Scientist: The starting design is a 65-residue minibinder against N-acetylneuraminate lyase from Autobranchia.

Binder: GVDLDSEDAIKAEFLKKVAPKGLSEEEKESNFSNLMFEVRLMLEASKDPEFRREFFNYLLNLYAS

Target: MAKTDGFRLKDMVAAPFTPFTADGEVNYNILDDYADYIVKTNFTGIFVNGTLGEGLSLTLLERKSLAEGWVRASRGRLQIIVHVGATCVRDSQELARHAEEIGATAIAGLSPSYYKPESEEILVETMSLIAGAAPNTPFYYYDINFFTGLYINIRKFMELAKARIPTLRGLKNSSREIPGSYDCTFVEECQVLVGTDVQYLSYLAHGISGVVVASYLGNLFDDMRRAYQTGDTAKALEHQNIAHKINNIRNKHGGGINVAKAMFKILTGLDAGPVRLPLRSLKADEFNAIRGDLVDAGLTDVSLPTDQ

Folding the sequences together gives this model.
Amino acid sequence: MAKTDGFRLKDMVAAPFTPFTADGEVNYNILDDYADYIVKTNFTGIFVNGTLGEGLSLTLLERKSLAEGWVRASRGRLQIIVHVGATCVRDSQELARHAEEIGATAIAGLSPSYYKPESEEILVETMSLIAGAAPNTPFYYYDINFFTGLYINIRKFMELAKARIPTLRGLKNSSREIPGSYDCTFVEECQVLVGTDVQYLSYLAHGISGVVVASYLGNLFDDMRRAYQTGDTAKALEHQNIAHKINNIRNKHGGGINVAKAMFKILTGLDAGPVRLPLRSLKADEFNAIRGDLVDAGLTDVSLPTDQ
Amino acid sequence: GVDLDSEDAIKAEFLKKVAPKGLSEEEKESNFSNLMFEVRLMLEASKDPEFRREFFNYLLNLYAS
Repeated sequence: MAKTDGFRLKDMVAAPFTPFTADGEVNYNILDDYADYIVKTNFTGIFVNGTLGEGLSLTLLERKSLAEGWVRASRGRLQIIVHVGATCVRDSQELARHAEEIGATAIAGLSPSYYKPESEEILVETMSLIAGAAPNTPFYYYDINFFTGLYINIRKFMELAKARIPTLRGLKNSSREIPGSYDCTFVEECQVLVGTDVQYLSYLAHGISGVVVASYLGNLFDDMRRAYQTGDTAKALEHQNIAHKINNIRNKHGGGINVAKAMFKILTGLDAGPVRLPLRSLKADEFNAIRGDLVDAGLTDVSLPTDQ
Repeated sequence: GVDLDSEDAIKAEFLKKVAPKGLSEEEKESNFSNLMFEVRLMLEASKDPEFRREFFNYLLNLYAS
């Protein structure tokens, strides 16, 4: 039996932005304050080096150093999920091995996207090599088909993967295709983590409470989950409507990571700095327009820490 | 309100909402399929008529936008 049998992540996972200095270097100095904020806003884990973390804009060394930095900043308070998807399988294996060595709670694998696997079977074989480099660490598949361009039968993939990958424990689903994600709950011991802001209440209604969201959304989503689970569905829907308003403001300004980093600074006061090219930096007037929209919507307090 | 047990009634409201949006026929079909799946899940999860109406309006706005 695998050492990871029965493992599940706790529900509330932040996807932190990678802090960069003005010169585009990783800014490790903010990590302690950032981890403190994440804990104070009711997250129990972080998804390191994912899409919001610009993981594919980081070098191998930077990804390792940043994962180490998050482990230190967490001080045991947060489950650490390290995204290990890379351009090539051998880099993903090295990241997976390193994540296990530093005591990551779980790893998340991503399909290669330039050379796409021909089938679910080949994808399983590919993920098996990556997961195998961290044989004692829970493995999650990261499905984000609109970025990878890989569209598969996710239920079929997870069934095949369960048979081949002893450490497999679930899926992070960032697509809007709920039927596929729901079908994956029927794969034995598969945990589904929600990766979309606007569908969480639908997932909660099906007993799927694990979620990965931007780090400025912790209290909102934790409150939505608690409201639903205690039977206050009106309050849960109120929170989902707020999440939708926040998402609409982000999309109005282009929907990118640049906009989300600006919203993070406005809503939390923490400064994750610029994005890296090829992502475009915001102009000052764009930042001010985002701030104005958040103020006009009455959303400036949504990310403040609350008492437990 | 919309009869949530009638797929035709839901489709009529959906098509009314998406008409000004310029979606392709394929996009409309995909969004409607996802809307119907989430509506069926909502109906299974709750019998509260007020929640059903309000959450349906949420879902309709989500998929018709």

How does it sit?

Colleague: Every structure and outcome here is predicted, not measured. The binder uses its second and third helices to reach target residues numbered from 176 to 244. On helix 2, Phe37 rests against Ile178, Pro179 and Tyr182, while Glu38 hydrogen-bonds to Ser202. On helix 3, Phe51, Phe55 and Tyr58 cover the surface around Leu201 and Leu237. This design is the template, which changes only when a variant ranks better.

Scientist: What does Phe37→Met + Glu38→His do?

Colleague: It replaces the ring on Ile178, Pro179 and Tyr182, and the carboxylate bonded to Ser202. The variant ranks far worse and has no reliable pose. Either loss could be responsible.

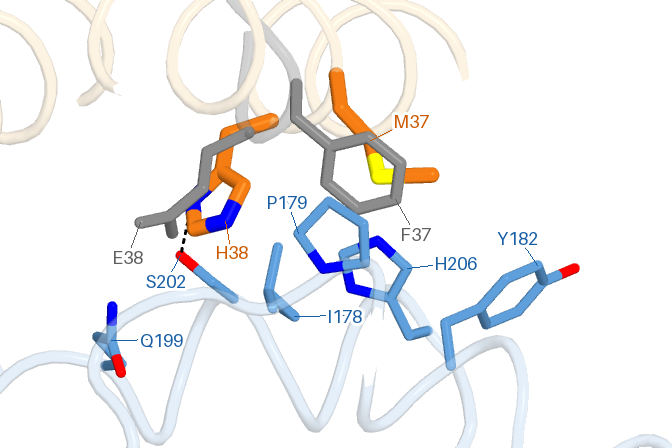
Phe37→Met + Glu38→His near target Ile178, Tyr182 and Ser202, with old side chains gray, new ones orange and target residues blue. Dashes in these pictures mark polar contacts in a single prediction; the text counts only contacts that most of the models share.

Scientist: And Phe37→Tyr + Glu38→Leu + Leu41→Ser?

Colleague: The same pair changes, along with the leucine lying against His206. Binding is predicted to be much weaker, with the placement uncertain. Tyrosine keeps a ring, but leucine cannot supply Glu38's hydrogen bond, and serine probably covers little of His206.

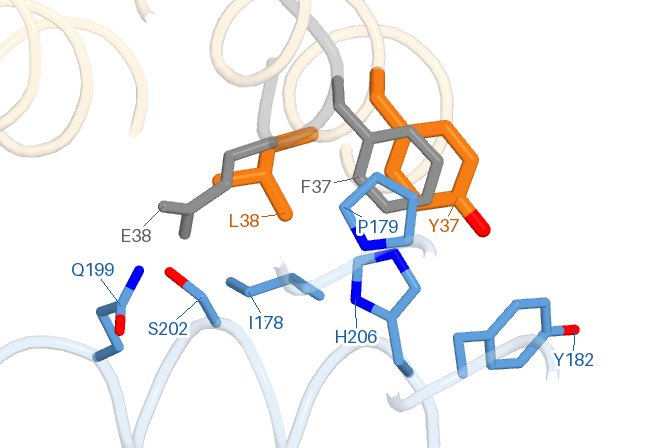
Phe37→Tyr + Glu38→Leu beside target Ile178, Pro179, Tyr182 and Ser202.

Scientist: What about Asn34→Leu + Phe51→Lys + Tyr58→Met?

Colleague: Asn34 grazes Arg176 and Pro179, and Phe51 meets Leu201 and Thr233. Tyr58 nestles among Leu237, Gln240, Asn241 and His244, hydrogen-bonding to Gln240 and the Val198 backbone. The set is computed to be highly unfavorable. No clear pose emerges, perhaps because a charge lands on a nonpolar patch and the tyrosine's bonds disappear.

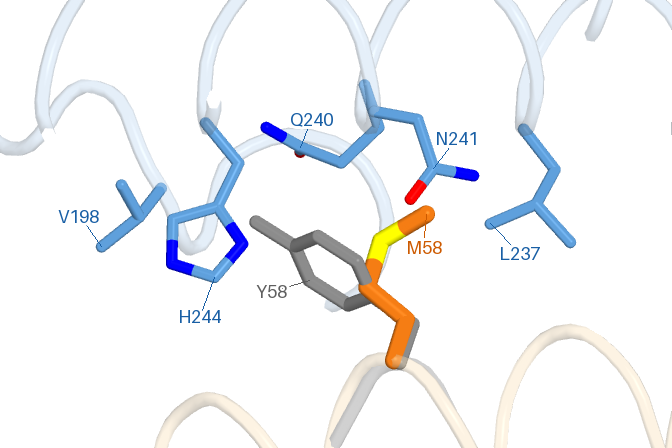
Tyr58→Met, laid onto the template's pose, near target Val198, Leu237 and Gln240.

Scientist: How does Glu44→His + Phe55→Ile + Leu62→Pro fare?

Colleague: Glu44 skims His206, Phe55 covers Leu201, Ser202 and Leu237, and Leu62 touches Val198. This round ranks far worse, without a dependable pose. Proline may disrupt helix 3, and isoleucine offers less surface than the ring.

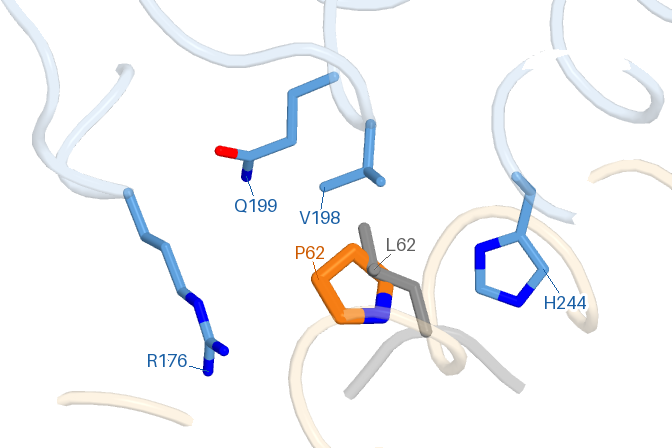
Leu62→Pro near target Arg176, Val198, Gln199 and His244.

Scientist: What happens with Phe37→Leu + Leu41→Gln?

Colleague: Phe37 spans Ile178, Pro179 and Tyr182, with Leu41 on His206. The variant is predicted to bind more weakly. Gln41 gains a hydrogen bond to His206, but Leu37 retains only Pro179, so lost packing plausibly outweighs the new bond.

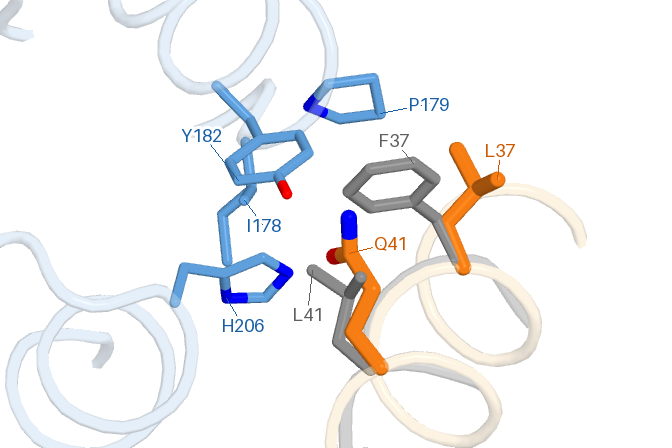
Phe37→Leu + Leu41→Gln with target Ile178, Pro179, Tyr182 and His206.

Scientist: And Glu54→Ile + Tyr58→Phe?

Colleague: Glu54 only brushes Leu237, whereas Tyr58 bonds to Val198 and Gln240. The pair ranks much worse and cannot be placed reliably. Phenylalanine lacks the hydroxyl that makes those bonds, a likely cause, though the other edit could contribute.

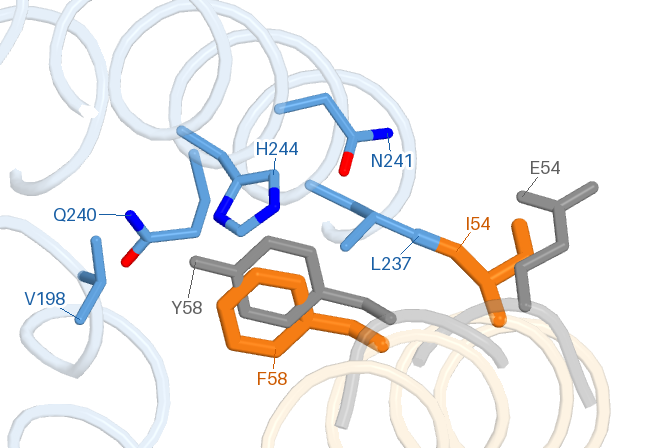
Glu54→Ile + Tyr58→Phe near target Val198, Leu237 and Gln240.

Scientist: What of Glu38→Phe + Tyr58→Phe?

Colleague: Both original residues make hydrogen bonds, Glu38 to Ser202 and Tyr58 to Val198 and Gln240. Predicted binding is far weaker, and the pose is unresolved. Removing polar anchors from both helices may leave too little to orient them.

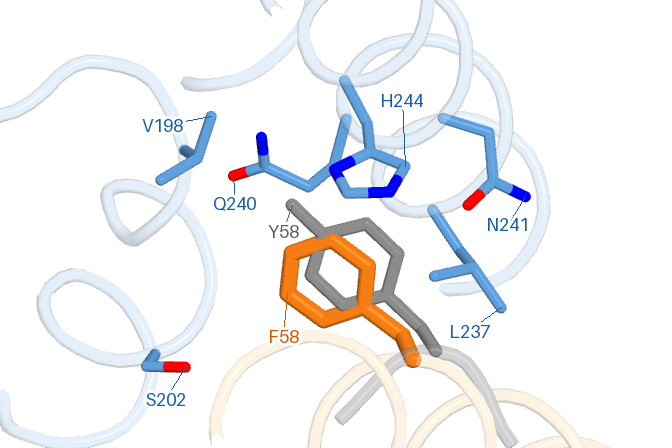
Tyr58→Phe among target Val198, Gln240, Asn241 and His244.

Scientist: How about Glu44→Ile + Phe55→Asn + Leu62→Ser?

Colleague: Glu44 is at the fringe of His206, Phe55 covers the Leu201 and Leu237 patch, and Leu62 meets Val198. These edits are computed to be very unfavorable, with no trustworthy pose. Small polar side chains at 55 and 62 probably match those greasy surfaces poorly.

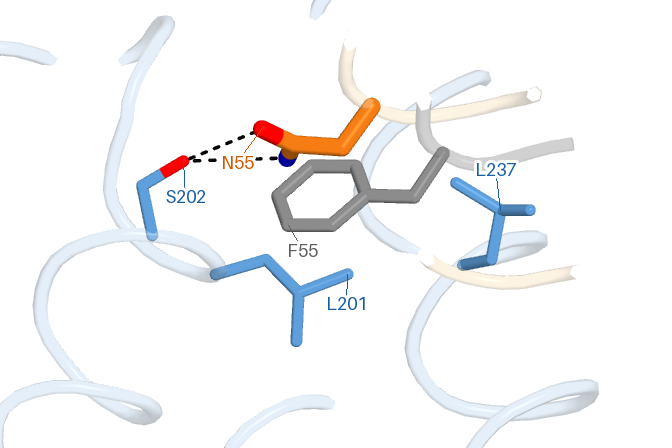
Phe55→Asn facing target Leu201, Ser202 and Leu237.

Scientist: And Glu54→Asp + Tyr58→Glu + Leu62→Val?

Colleague: Glu54 hardly reaches Leu237, while Tyr58 and Leu62 both engage Val198. The result ranks far worse, its placement again uncertain. Glutamate would put charge where a ring was packed, and aspartate and valine are poorer helix formers than the residues they replace.

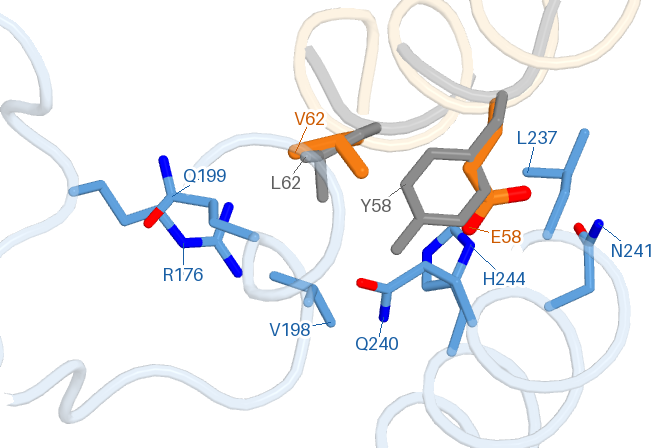
Tyr58→Glu + Leu62→Val, laid onto the template's pose, near target Val198, Gln240 and His244.

Scientist: What does Leu59→Phe + Leu62→Ile give?

Colleague: Leu59 lightly touches Ser202, and Leu62 sits on Val198. The variant ranks worse. Phe59 reaches Gln199 and Ser202, while Ile62 adds His244 and a backbone hydrogen bond to Arg176. However, target Leu237 trades contact with Phe55 for contact with Glu54, possibly a poor exchange for a nonpolar residue.

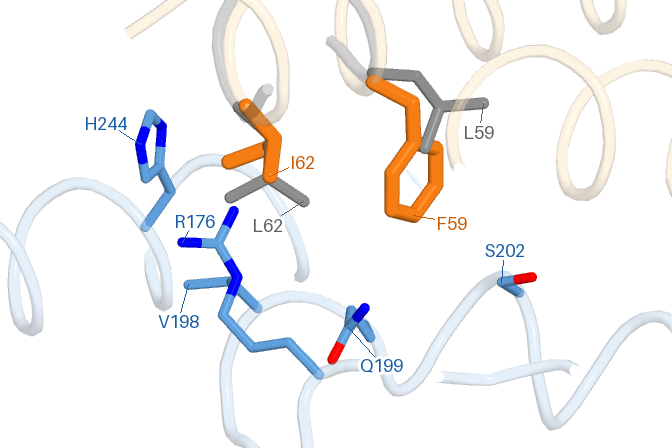
Leu59→Phe + Leu62→Ile beside target Val198, Gln199, Ser202 and His244.

Scientist: And Glu54→Leu + Leu62→Phe?

Colleague: These replace the glancing contact with Leu237 and the leucine on Val198. The design is predicted to bind more weakly. Leu54 now presses against Leu237, Phe62 engages Arg176, Val198 and Gln199, and Asn34 bonds to Glu177. Those gains do not explain the result.

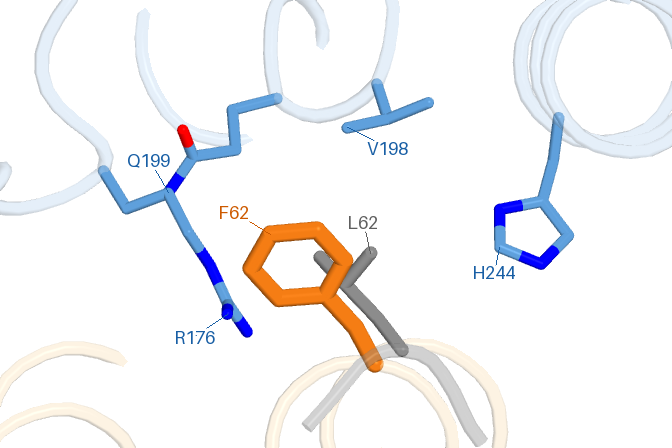
Leu62→Phe with target Arg176, Val198 and Gln199.

Scientist: What about Glu38→Asn + Tyr63→His?

Colleague: Glu38 touches Ile178 as well as bonding to Ser202, and Tyr63 hydrogen-bonds to Gln199. The pair is computed to be unfavorable. Asn38 keeps the Ser202 bond but leaves Ile178, and His63 scarcely meets Gln199. Both replacements may be too short.

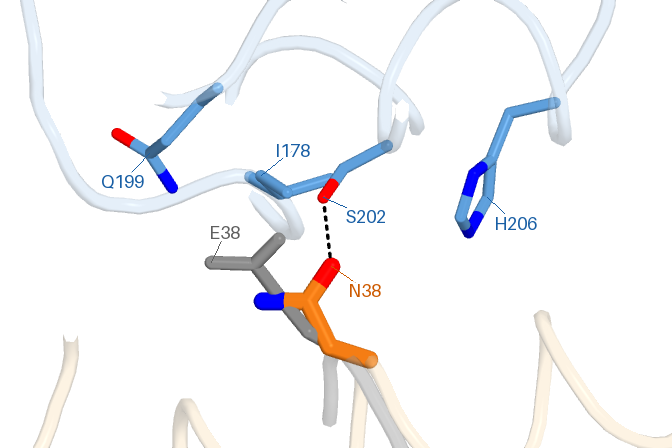
Glu38→Asn near target Ile178, Gln199 and Ser202.

Scientist: How does Leu41→Phe + Tyr58→Leu compare?

Colleague: Leu41 rests on His206, and Tyr58 fills the site between Val198 and Gln240. This round ranks worse. Phe41 adds Tyr182, but Leu58 retains only His244, and Leu62 shifts from Val198 to Gln199. A pose can therefore survive without the tyrosine, although the added packing apparently fails to compensate.

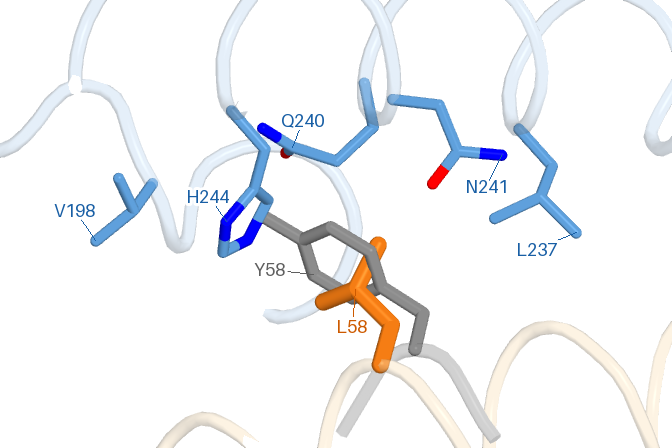
Tyr58→Leu near target Val198, Leu237, Gln240 and His244.

Scientist: And Leu23→Phe + Phe55→Trp?

Colleague: Leu23 is in a loop with no persistent target contact, and Phe55 lies over Leu201, Ser202 and Leu237. This variant is predicted to bind much more tightly, and both edits enter the template. Trp55 keeps those partners and adds Ala205. Glu44 settles against His206, while Ala45 leaves Ala205 and Phe51 leaves Leu201. The larger indole probably fills this patch better. Phe23 still makes no lasting contact, but its contribution cannot be separated.

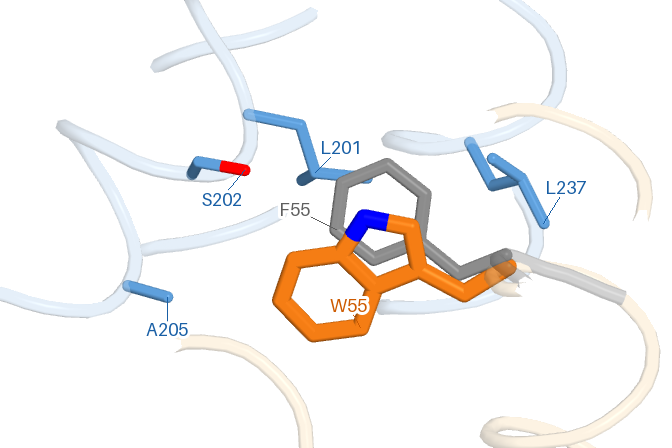
Phe55→Trp against target Leu201, Ser202, Ala205 and Leu237.

Scientist: What happens with Leu43→Lys + Glu54→Lys + Asn61→Asp?

Colleague: Leu43 has no regular target partner, Glu54 grazes Leu237, and Asn61 grazes His244. The set ranks better, so all three join the template. The new side chains engage the target no more than the old ones, though Asn34 gains a hydrogen bond to the Ile178 backbone. Altered surface charge might help, but the contacts give no direct explanation.

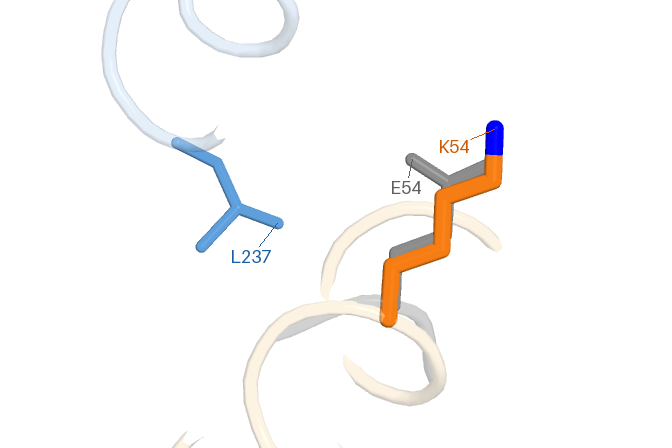
Glu54→Lys beside target Leu237.

Scientist: And Phe37→Ala + Glu38→Tyr + Tyr63→Phe?

Colleague: In this template, Phe37 covers Ile178, Pro179 and Tyr182. Glu38 touches Ile178 and Gln199 and bonds to Ser202, while Tyr63 bonds to Gln199. The combination is computed to be strongly unfavorable. Ala37 keeps only Pro179, Tyr38 bonds to Gln199 instead of Ser202, and Phe63 loses its bond. Asn34 also loses its bonds to the Arg176 and Ile178 backbones, suggesting that this part of helix 2 loosens.

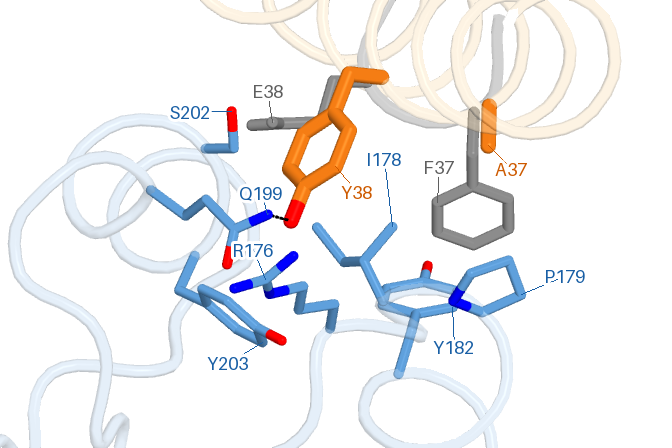
Phe37→Ala + Glu38→Tyr near target Ile178, Pro179, Tyr182, Gln199 and Ser202.

Scientist: Which design is best overall?

Colleague: The one carrying Leu23→Phe + Leu43→Lys + Glu54→Lys + Phe55→Trp + Asn61→Asp. It ranks far better than the start, and its interface is confidently predicted.

Sequence: GVDLDSEDAIKAEFLKKVAPKGFSEEEKESNFSNLMFEVRLMKEASKDPEFRRKWFNYLLDLYAS

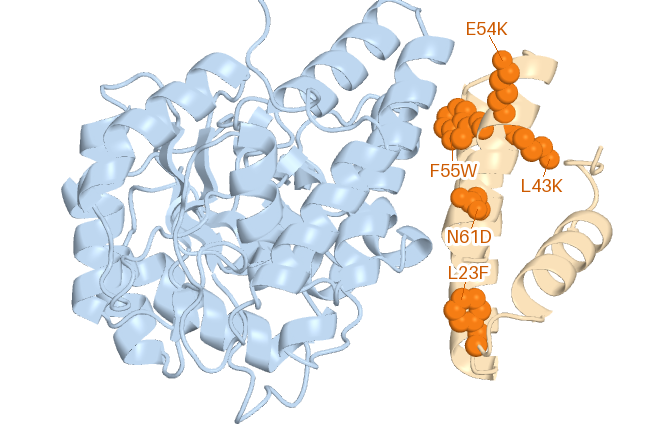
The final complex, with the target pale blue, the binder pale orange and side chains that differ from the start as orange spheres.

Scientist: So what does this target want from a binder?

Colleague: The predictions favor broad aromatic packing supported by hydrogen bonds. On helix 3, that means tryptophan at 55 over Leu201, Ala205 and Leu237, with Phe51 alongside and Leu62 on Val198. They also favor tyrosine at 58, for Gln240 and the Val198 backbone, and at 63, for Gln199. On helix 2, they favor Phe37 across Ile178, Pro179 and Tyr182, Glu38 reaching Ser202, Leu41 against His206, and Asn34 bonding to the target backbone. Charged residues are accommodated at peripheral positions 43, 54 and 61.

Because the edits come in groups, each preference is an inference. Still, the predictions argue against shrinking the rings at 37 and 55, removing the tyrosine hydroxyls, putting polar groups on the leucine patch or placing proline in helix 3. Extra contacts around positions 59 and 62 are not enough to make a design rank better.